Student: Which surface does this antibody Fv cover on its target, a DUF1272 domain-containing protein from Flavobacteriaceae?

Target: MAYGNHNKKISIMLEIRTVCEHCGKSLPNNSKEAMICSFECTYCKTCAQELFENVCPSCGGNFQPRPIRPKEMLVKYPPSIKKILSRKEQKQINTMKLKYVKLKPEER

Starting Fv: VH: QVQLKQSGPGLVQPSQSLSITCTVSGFSDTDFVVHWVRQSPGKGLEWLGVIIPRRRTYYNTPFTSRLSINKDNSKSQVFFKMNSLQSNDTAIYYCARRRQSQYSRRFYWGQGTLVTVSA VL: DILLTQSPVILSVSPGERVSFSCRASQSVLEAVHWYQQRTNGSPRLLIKYADLLMDGIPSRFSGSGSGTDFTLSINSVESEDIADYYCQQGFLSVPTFGAGTKLELK

Predicted structure:
């Protein structure tokens, strides 16, 4: 008996998360302050740059500015209603940071 | 030029409050992280607390009951207030902030505010 | 509550000599030790982060090493401008703590 994967819906689009997952700052679709990692964890610029030092506390990857979805496209493809607030302990954040902070993103 | 300028009184009576304003200039962002550190003969360098986005604060445990840090992003100012000062609170108080990008890592300190708590 | 012990309290050296500053943590902080210089009447100046990462604008004669509990700051050829107090700081736990410092003086 093989186990099937019943939650195989694969997102085909960037999820626009509207709050910083660390500090809770509002990051609406048109925010210039939203930063994402390659797994779409979403933080404000200050948290990503000053607190995490460009090391995502979940995956260790770098951050890039989130692209802004055109207003017309928000009608059919609205931002996520999920409000994720992930408060990793400082020890966890620092452990991931220490692994990658000295490496350029392409060398991680 | 990047500067953190501090203002506030130097002489404080026992049991009174200390207020220091740290003005952050030379940065393009308005929602910044500022740390507070003091330096005293008895205890050396001590981290006091930090303010991060949405005015969230984290204080070193001994200070949680009497320390309040706030900010006004539109004026690029951070306000440090500590209540119930005693003689062992005599120290130089610093605000500090990092500027960080992929290519630049710098940590900036204010000039310090000498606070003397006299009898 | 991580205690950082710096030794010695005072280092006296001749110009051009190599000097090393010691910092020992009461428990492992991995590589999360940072080094500061403070000249008389000056604010602290960050020299090195994460044990060995030299900050922008710091002369290459400064270097750092260590991991776990034992850390070293080195100056490979001391200059008169290096007269200062030197502090280590751990940034591993949520509450940073500092060593008591080592004073560098020239003979």
């Amino acid at each position: 008996m093989a186990y099937g994967n019943h939650n195989k819906k694969i997102s085909i689009m960037l999820e626009i998360r509207t709050v910083c997952e660390h500090c809770g700052k509002s990051l609406p679709n048109n925010s210039k302050e939203a930063m994402i990692c390659s797994f779409e964890c979403t933080y404000c610029k200050t948290c990503a740059q000053e607190l995490f030092e460009n090391v995502c506390p979940s995956c260790g990857g770098n951050f890039q500015p989130r692209p802004i979805r055109p207003k017309e496209m928000l009608v059919k493809y609205p931002p996520s209603i999920k409000k994720i607030l992930s408060r990793k302990e400082q020890k966890q954040i620092n452990t991931m940071k220490l692994k990658y902070v000295k490496l350029k993103p392409e060398e991680r | 030029q990047v500067q953190l300028k501090q203002s506030g009184p130097g002489l404080v009576q026992p049991s009174q409050s200390l207020s220091i304003t740290c003005t952050v200039s030379g940065f393009s962002d308005t929602d910044f992280v500022v740390h507070w550190v003091r330096q005293s003969p008895g205890k050396g360098l001590e981290w006091l607390g930090v303010i991060i986005p949405r005015r969230r604060t984290y204080y070193n445990t001994p200070f949680t009951s009497r320390l309040s840090i706030n900010k006004d992003n539109s004026k690029s100012q951070v306000f440090f207030k500590m209540n119930s000062l005693q003689s062992n609170d005599t120290a130089i108080y610093y605000c500090a902030r990092r500027r960080q990008s992929q290519y630049s890592r710098r940590f900036y300190w204010g000039q310090g505010t000498l606070v003397t708590v006299s009898a | 509550d991580i205690l950082l012990t710096q030794s010695p309290v005072i280092l006296s050296v001749s110009p051009g000599e190599r000097v090393s500053f010691s910092c020992r943590a009461s428990q492992s902080v991995l590589e999360a030790v940072h080094w500061y210089q403070q000249r008389t009447n000056g604010s602290p100046r960050l020299l090195i982060k994460y044990a060995d990462l030299l900050m922008d604008g710091i002369p290459s004669r400064f270097s750092g090493s260590g991991s776990g509990t034992d850390f070293t700051l080195s100056i490979n050829s001391v200059e008169s401008e290096d007269i200062a107090d030197y502090y280590c700081q751990q940034g591993f736990l949520s509450v940073p703590t500092f060593g008591a410092g080592t004073k560098l003086e020239l003979k």

Tutor: The heavy chain (HC) covers the Cys23–Lys25 loop and the helix around Glu50. The light chain (LC) covers the Gln90–Leu98 helix and the loop bearing Lys102. Numbering is sequential along each chain, and residues without HC or LC belong to the target. Every structure and binding effect here is computed, not measured. Each design is compared with the parent sequence, the best so far.

Student: HC Asp31 salt-bridges Lys25 and hydrogen-bonds Thr46 through the backbone; HC Pro53 rests on Cys23, Cys44 and Thr46. Does HC p.Asp31Gln with p.Pro53Val hold the target more tightly?

Tutor: Seemingly not; its predicted grip loosens. Gln31 only grazes its partners and Val53 keeps just Cys23. Both the charge and the compact ring may matter.

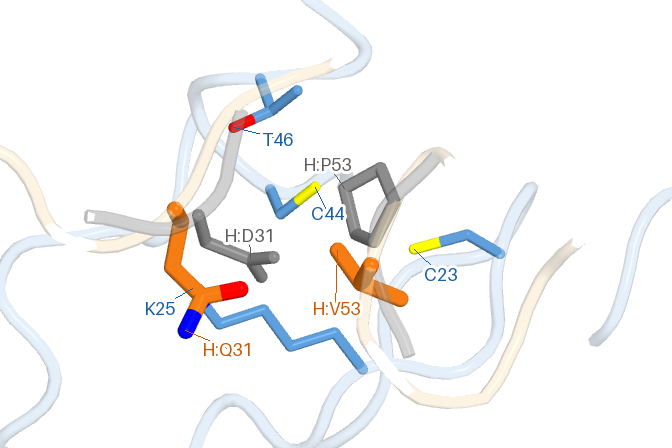
HC p.Asp31Gln and p.Pro53Val near Cys23, Lys25, Cys44 and Thr46, with old side chains gray, new ones orange and target residues blue. In every panel, a dashed line is a polar contact in that particular model; the description keeps to bonds found in a majority of the models.

Student: LC Lys49, in the framework, pairs with Glu53. Estimate whether LC p.Lys49Tyr with HC p.Asp31Phe improves, impairs or maintains binding.

Tutor: It likely impairs it. Tyr49 hydrogen-bonds Glu53 and Phe31 leans on Lys25, but these neutral contacts probably cannot replace the salt bridges.

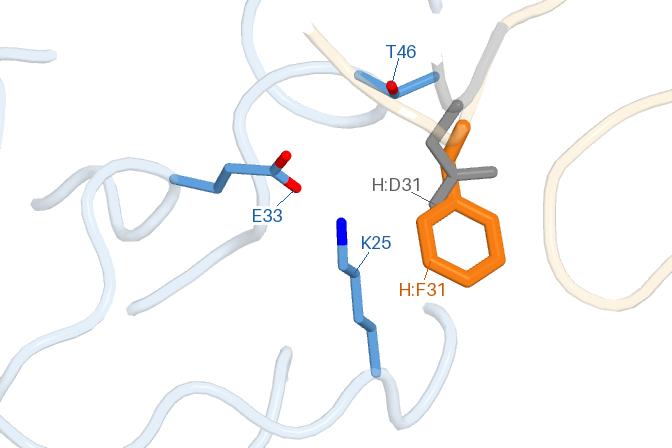
HC p.Asp31Phe near Lys25, Glu33 and Thr46.

Student: HC Phe32 skims Thr46 and Glu50, LC Glu31 pairs with Lys102, and LC Gly91 makes a backbone bond to Asn94. Is binding worse or better with HC p.Asp31Met and p.Phe32Tyr plus LC p.Glu31Arg and p.Gly91Ser?

Tutor: Far worse, most likely. No reliable pose emerges, so any explanation is tentative, but acids facing Lys25 and Lys102 both disappear.

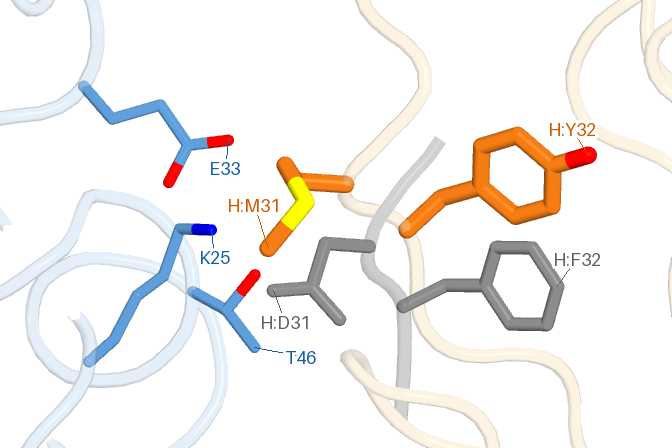
HC p.Asp31Met and p.Phe32Tyr near Lys25, Glu33 and Thr46.

Student: HC Asp29 lies near Glu50, which HC Arg97 salt-bridges. LC Phe92 touches Lys91, Asn94 and Leu98; LC Ser94 touches Gln90. Is HC p.Asp29His and p.Arg97Lys with LC p.Phe92Trp and p.Ser94Asn an upgrade or a downgrade?

Tutor: A predicted upgrade, and the new parent sequence. His29 meets Lys45, Lys97 keeps the bridge, Trp92 lies against Asn94 and Leu98, and LC Asn94 has no steady partner. Less repulsion and a broader ring may outweigh losing the HC Asp31 salt bridge, though no mutation is isolated.

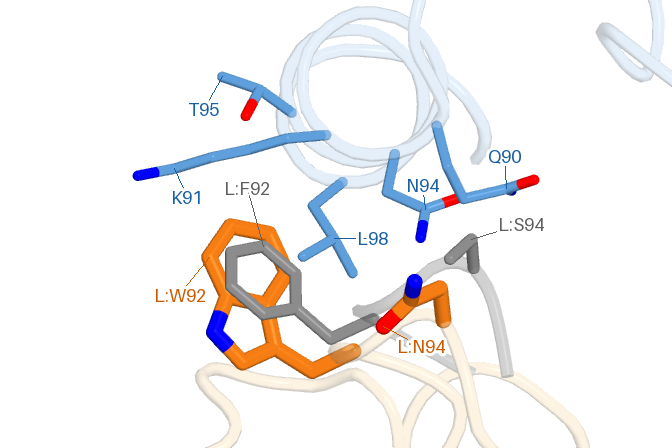
LC p.Phe92Trp and p.Ser94Asn near Gln90, Lys91, Asn94, Thr95 and Leu98.

Student: HC Arg54 contacts Cys23 and Gly24, HC Arg56 adjoins Arg87, and LC Asp52 pairs with Lys102. Would you expect HC p.Asp31Asn, p.Arg54Gly and p.Arg56Trp with LC p.Asp52Gln to destabilise the complex?

Tutor: Yes, it is likely destabilised. Asn31 keeps the Thr46 bond and Trp56 meets Arg87, but Gly54 and Gln52 hardly reach the target, presumably costing packing and charge attraction.

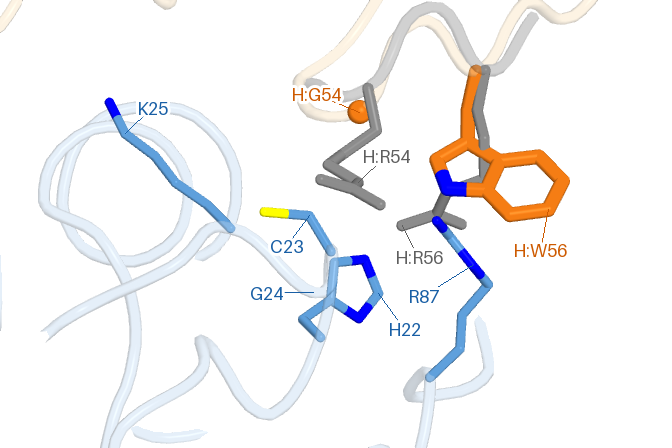
HC p.Arg54Gly and p.Arg56Trp near Cys23, Gly24, Lys25 and Arg87.

Student: Returning to HC Phe32 at the periphery and LC Gly91 by Asn94, should HC p.Phe32Leu with LC p.Gly91Thr be considered a downgrade?

Tutor: No, a predicted upgrade, which becomes the parent sequence. Thr91 keeps the backbone bond, Leu32 has no lasting contact, and LC Asn94 gains a backbone bond to Gln90. Other bonds vanish, including the LC Lys49 bridge, so the contacts do not explain the gain.

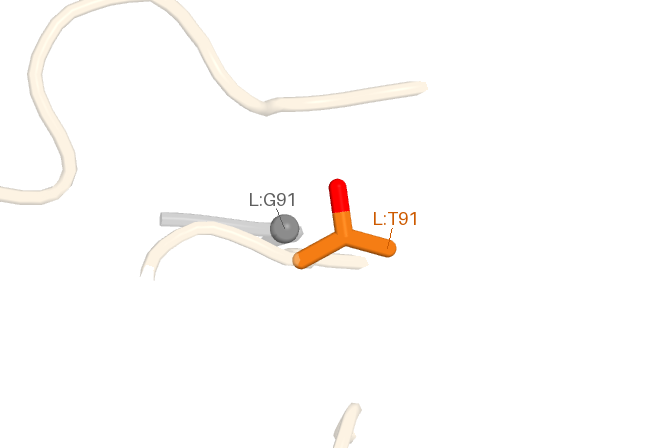
LC p.Gly91Thr, with no target residue close enough to draw.

Student: HC Phe27 brushes Glu50, and HC Arg54 now lies along Cys23, Gly24 and Lys25. Does HC p.Phe27Leu with p.Arg54Met hold on more tightly?

Tutor: Seemingly yes, by prediction, and both mutations carry forward. Leu27 has no steady contact, Met54 covers Cys23 and Lys25, and HC Asp31 regains its bridge. Methionine plausibly preserves packing without putting positive charge beside Lys25.

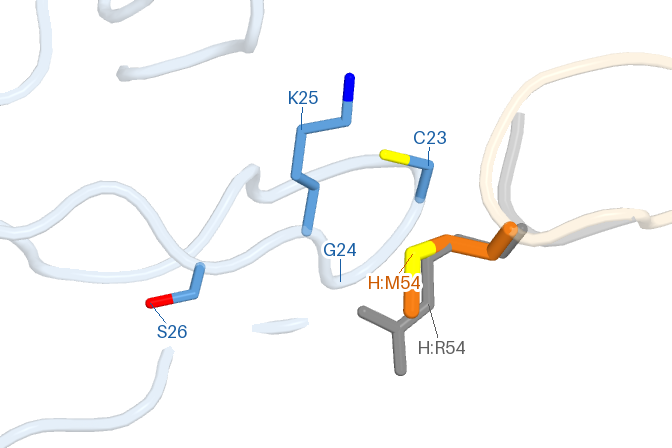
HC p.Arg54Met near Cys23, Gly24, Lys25 and Ser26.

Student: LC Ala32 touches Leu98, while LC Glu31 pairs with Lys102. How would you estimate the effect of LC p.Glu31Gln with p.Ala32Val?

Tutor: It likely maintains binding, so the parent sequence stays. Gln31 hydrogen-bonds Lys102 and touches Leu98, while Val32 also reaches Asn94, perhaps offsetting the lost charge.

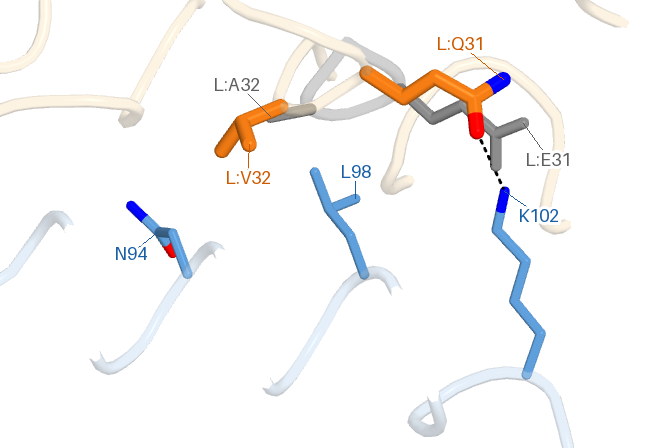
LC p.Glu31Gln and p.Ala32Val near Asn94, Leu98 and Lys102.

Student: HC Thr30 grazes Glu50; HC Arg98 lies against it and salt-bridges Glu53. Is binding worse or better with HC p.Thr30Ser and p.Arg98Lys?

Tutor: Most likely neither. Ser30 has no steady partner. Lys98 sits near the target's Lys97, but bonds to the Glu50 backbone and keeps the Glu53 bridge, so either positive residue seems workable.

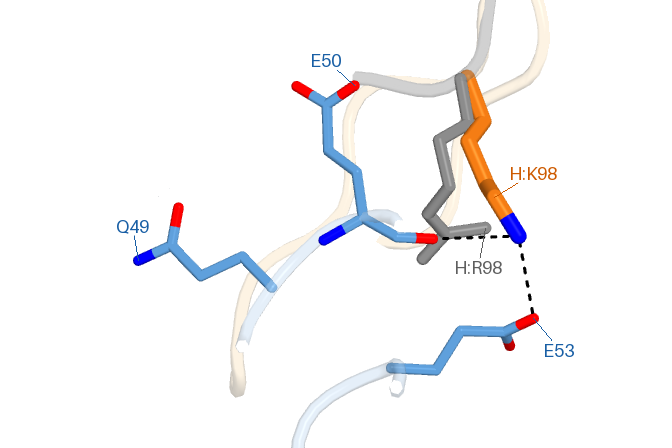
HC p.Arg98Lys near Gln49, Glu50 and Glu53.

Student: HC Lys97 and Arg98 pair with Glu50 and Glu53, and HC Gln102 has no regular contact. LC Tyr50 touches Glu53, Leu98, Val101 and Lys102. Is HC p.Lys97His, p.Arg98His and p.Gln102Leu with LC p.Tyr50Gln an upgrade or a downgrade?

Tutor: A large predicted downgrade, with no trustworthy pose. Mostly neutral histidines probably serve the glutamates poorly, and glutamine lacks tyrosine's broad ring.

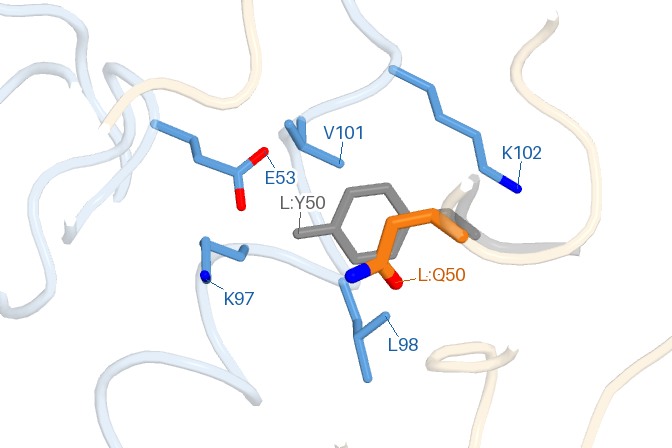
LC p.Tyr50Gln, laid onto the earlier design's pose, near Glu53, Lys97, Leu98, Val101 and Lys102.

Student: HC Val33 touches Glu50 and Leu51; HC Gln100 hydrogen-bonds Thr46 and touches Gln49 and Glu50. Would HC p.Val33Ile, p.Arg98Lys and p.Gln100Leu with LC p.Thr91Ile destabilise the complex?

Tutor: Yes, that is the prediction. Ile33 adds Thr46, Lys98 keeps its bridge and Ile91 its backbone bond. Leu100 retains only Glu50, so losing glutamine's hydrogen bond is one plausible cost.

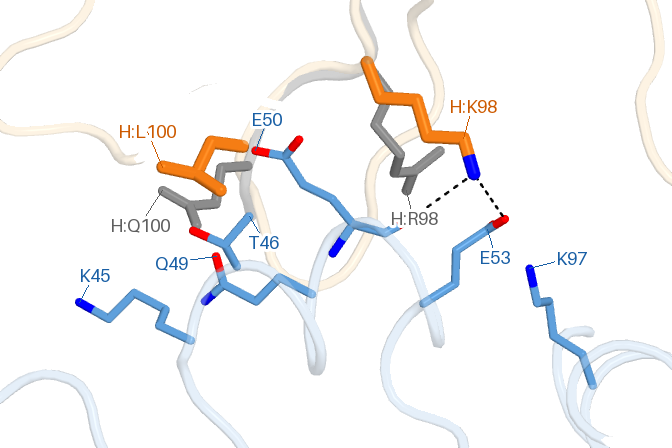
HC p.Arg98Lys and p.Gln100Leu near Thr46, Gln49, Glu50 and Glu53.

Student: LC Asn94 now just brushes Gln90, and LC Ala32 meets Leu98. Is LC p.Ala32Asp with p.Asn94Asp a downgrade from the parent sequence?

Tutor: No, essentially a lateral move in predicted binding. Both aspartates inherit the old contacts, suggesting tolerant positions.

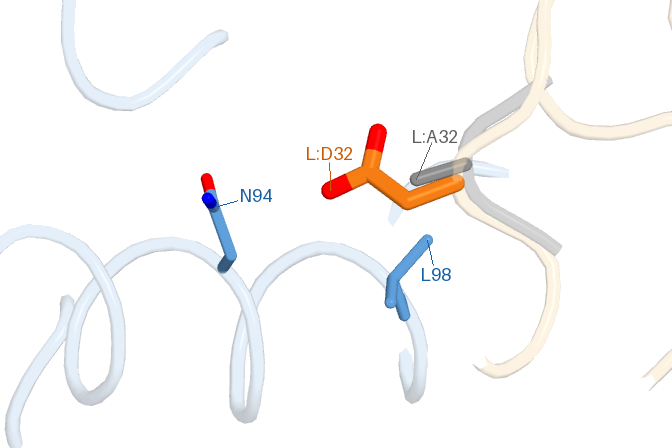
LC p.Ala32Asp near Asn94 and Leu98.

Student: LC Leu30 also touches Leu98, and HC Pro53 now meets Cys23 and Thr46. Does HC p.Asp31Glu and p.Pro53Ala with LC p.Leu30Ala and p.Thr91Pro grip more tightly?

Tutor: Seemingly not; the modelled grip loosens greatly. Glu31 keeps the Lys25 bridge, but it and Ala53 lose Thr46. Ala30 scarcely reaches Leu98, and Pro91 loses the Asn94 bond. Charge alone apparently cannot rescue poorer fit.

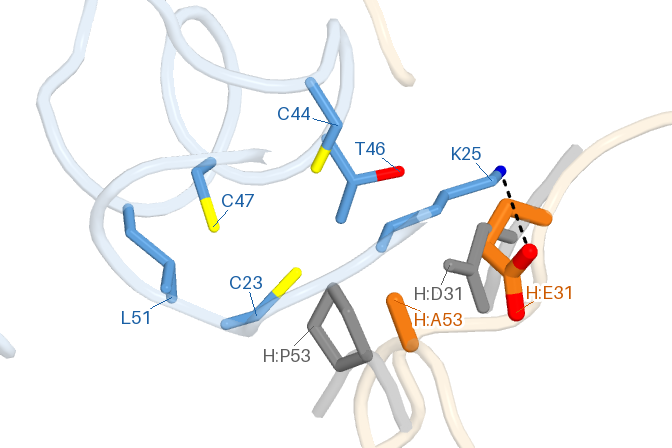
HC p.Asp31Glu and p.Pro53Ala near Cys23, Lys25, Thr46 and Leu51.

Student: HC Ser101 skims Gln49. What is your estimate for HC p.Asp31Ser, p.Arg98Phe and p.Ser101Tyr with LC p.Asn94Asp?

Tutor: It likely impairs binding. Ser31 bonds to Glu50 instead, Phe98 merely rests on Glu53, and Tyr101 and Asp94 contribute little contact. The missing Lys25 and Glu53 bridges are the probable cost.

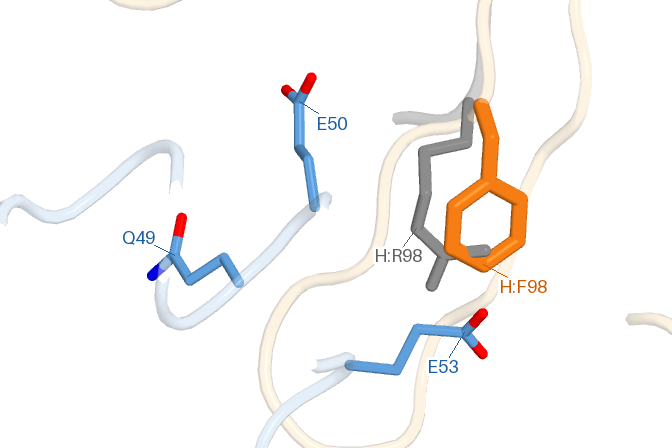
HC p.Arg98Phe near Gln49, Glu50 and Glu53.

Student: LC Leu53 has no steady target contact, unlike HC Val33 on Glu50 and Leu51. Is binding worse or better with HC p.Val33Ile and LC p.Leu53Ala?

Tutor: Worse, most likely. Ile33 again adds Thr46, Ala53 remains clear of the target, and LC Leu93 loses Lys91. Crowding or altered loop support is possible, but the contacts give no clear reason.

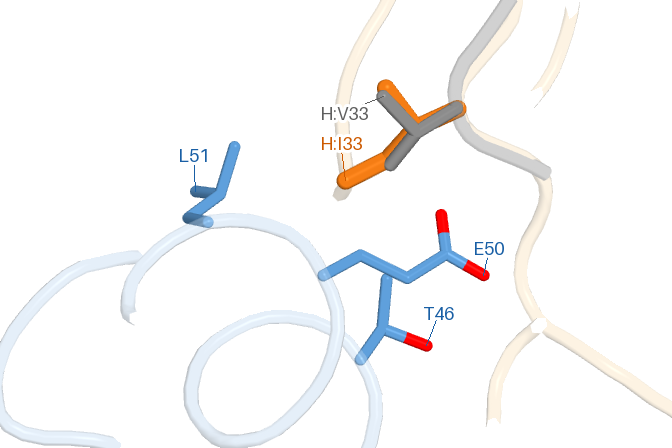
HC p.Val33Ile near Thr46, Glu50 and Leu51.

Student: Position 31 on each chain pairs with a target lysine. Is HC p.Asp31Arg, p.Arg56Tyr and p.Arg98Phe with LC p.Glu31Arg an upgrade or a downgrade?

Tutor: A large predicted downgrade. Tyr56 touches Cys23 and Arg87, but the bridges from the other mutated positions vanish. LC Arg31 bonds to the Leu98 backbone yet sits near Lys102, probably adding repulsion.

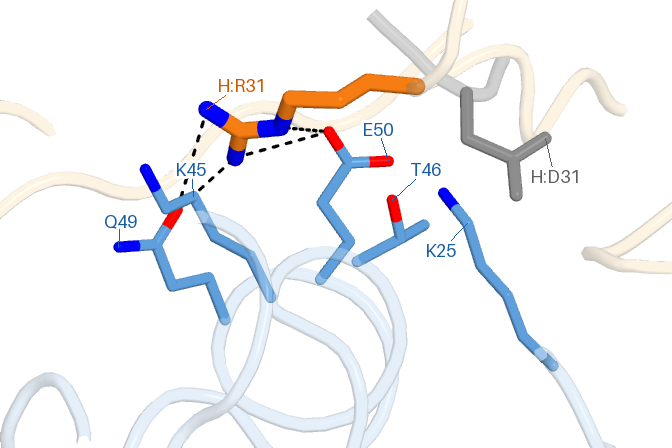
HC p.Asp31Arg near Lys25, Thr46 and Glu50.

Student: HC Lys97 and Gln100 both meet Glu50. Would you expect HC p.Lys97Arg with p.Gln100Leu to destabilise the complex?

Tutor: Yes, it is likely destabilised. Arg97 keeps the bridge, while Leu100 again loses Thr46 and Gln49. That suggests a polar residue suits position 100, though arginine may share the blame.

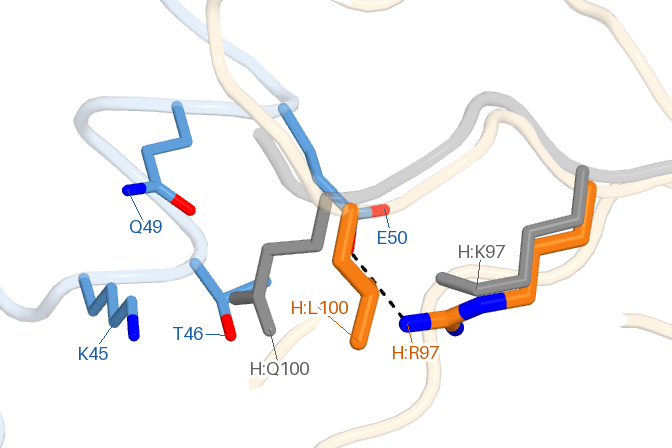
HC p.Lys97Arg and p.Gln100Leu near Thr46, Gln49 and Glu50.

Student: LC Trp92 now spans Lys91, Asn94, Thr95 and Leu98. Should LC p.Glu31Gly with p.Trp92Tyr be considered a downgrade?

Tutor: Yes, a predicted downgrade. Gly31 abandons Lys102, and Tyr92 keeps only Leu98 and the backbone bond to Asn94. Lost charge and a smaller ring may both contribute.

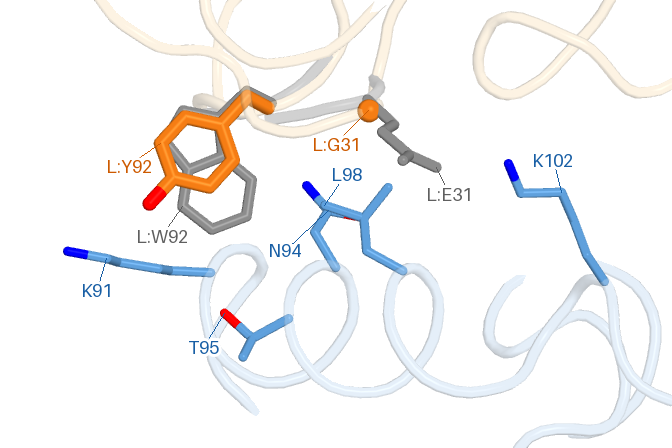
LC p.Glu31Gly and p.Trp92Tyr near Lys91, Asn94, Thr95, Leu98 and Lys102.

Student: Which design is best overall?

Tutor: The seventh, predicted to bind far better than the start, with a confidently modelled interface. It carries HC p.Phe27Leu, p.Asp29His, p.Phe32Leu, p.Arg54Met and p.Arg97Lys, plus LC p.Gly91Thr, p.Phe92Trp and p.Ser94Asn.

Final Fv: VH: QVQLKQSGPGLVQPSQSLSITCTVSGLSHTDLVVHWVRQSPGKGLEWLGVIIPMRRTYYNTPFTSRLSINKDNSKSQVFFKMNSLQSNDTAIYYCAKRRQSQYSRRFYWGQGTLVTVSA VL: DILLTQSPVILSVSPGERVSFSCRASQSVLEAVHWYQQRTNGSPRLLIKYADLLMDGIPSRFSGSGSGTDFTLSINSVESEDIADYYCQQTWLNVPTFGAGTKLELK

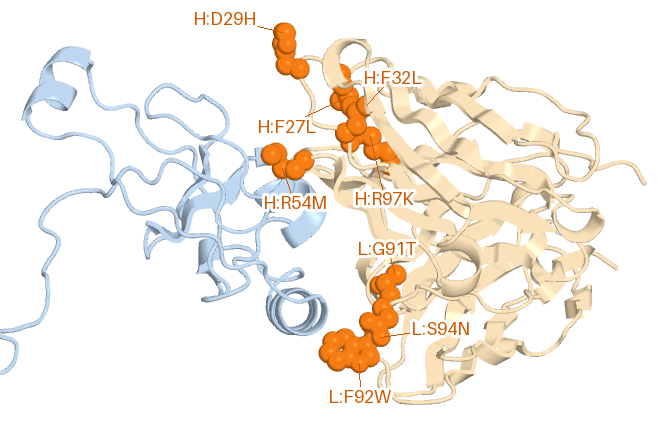
The final complex, with the target pale blue, the binder pale orange and side chains that differ from the start as orange spheres.

Student: What does this target want from a binder?

Tutor: The predictions favor matched charges: HC Asp31 for Lys25, positive residues at HC 97 and 98 for Glu50 and Glu53, and LC Glu31 and Asp52 for Lys102, though glutamine can serve at LC 31 alongside Val32. They favor HC Pro53 and Met54 against Cys23, HC Val33 on Leu51, and polar HC Gln100 by Thr46. Around Leu98, they favor LC Leu30 and the broad rings of LC Tyr50 and Trp92.

They discourage positive charge facing the target's lysines, neutralising HC 97 and 98, shrinking those packing residues, and proline at LC 91. Because the mutations always come in groups, each preference remains an inference.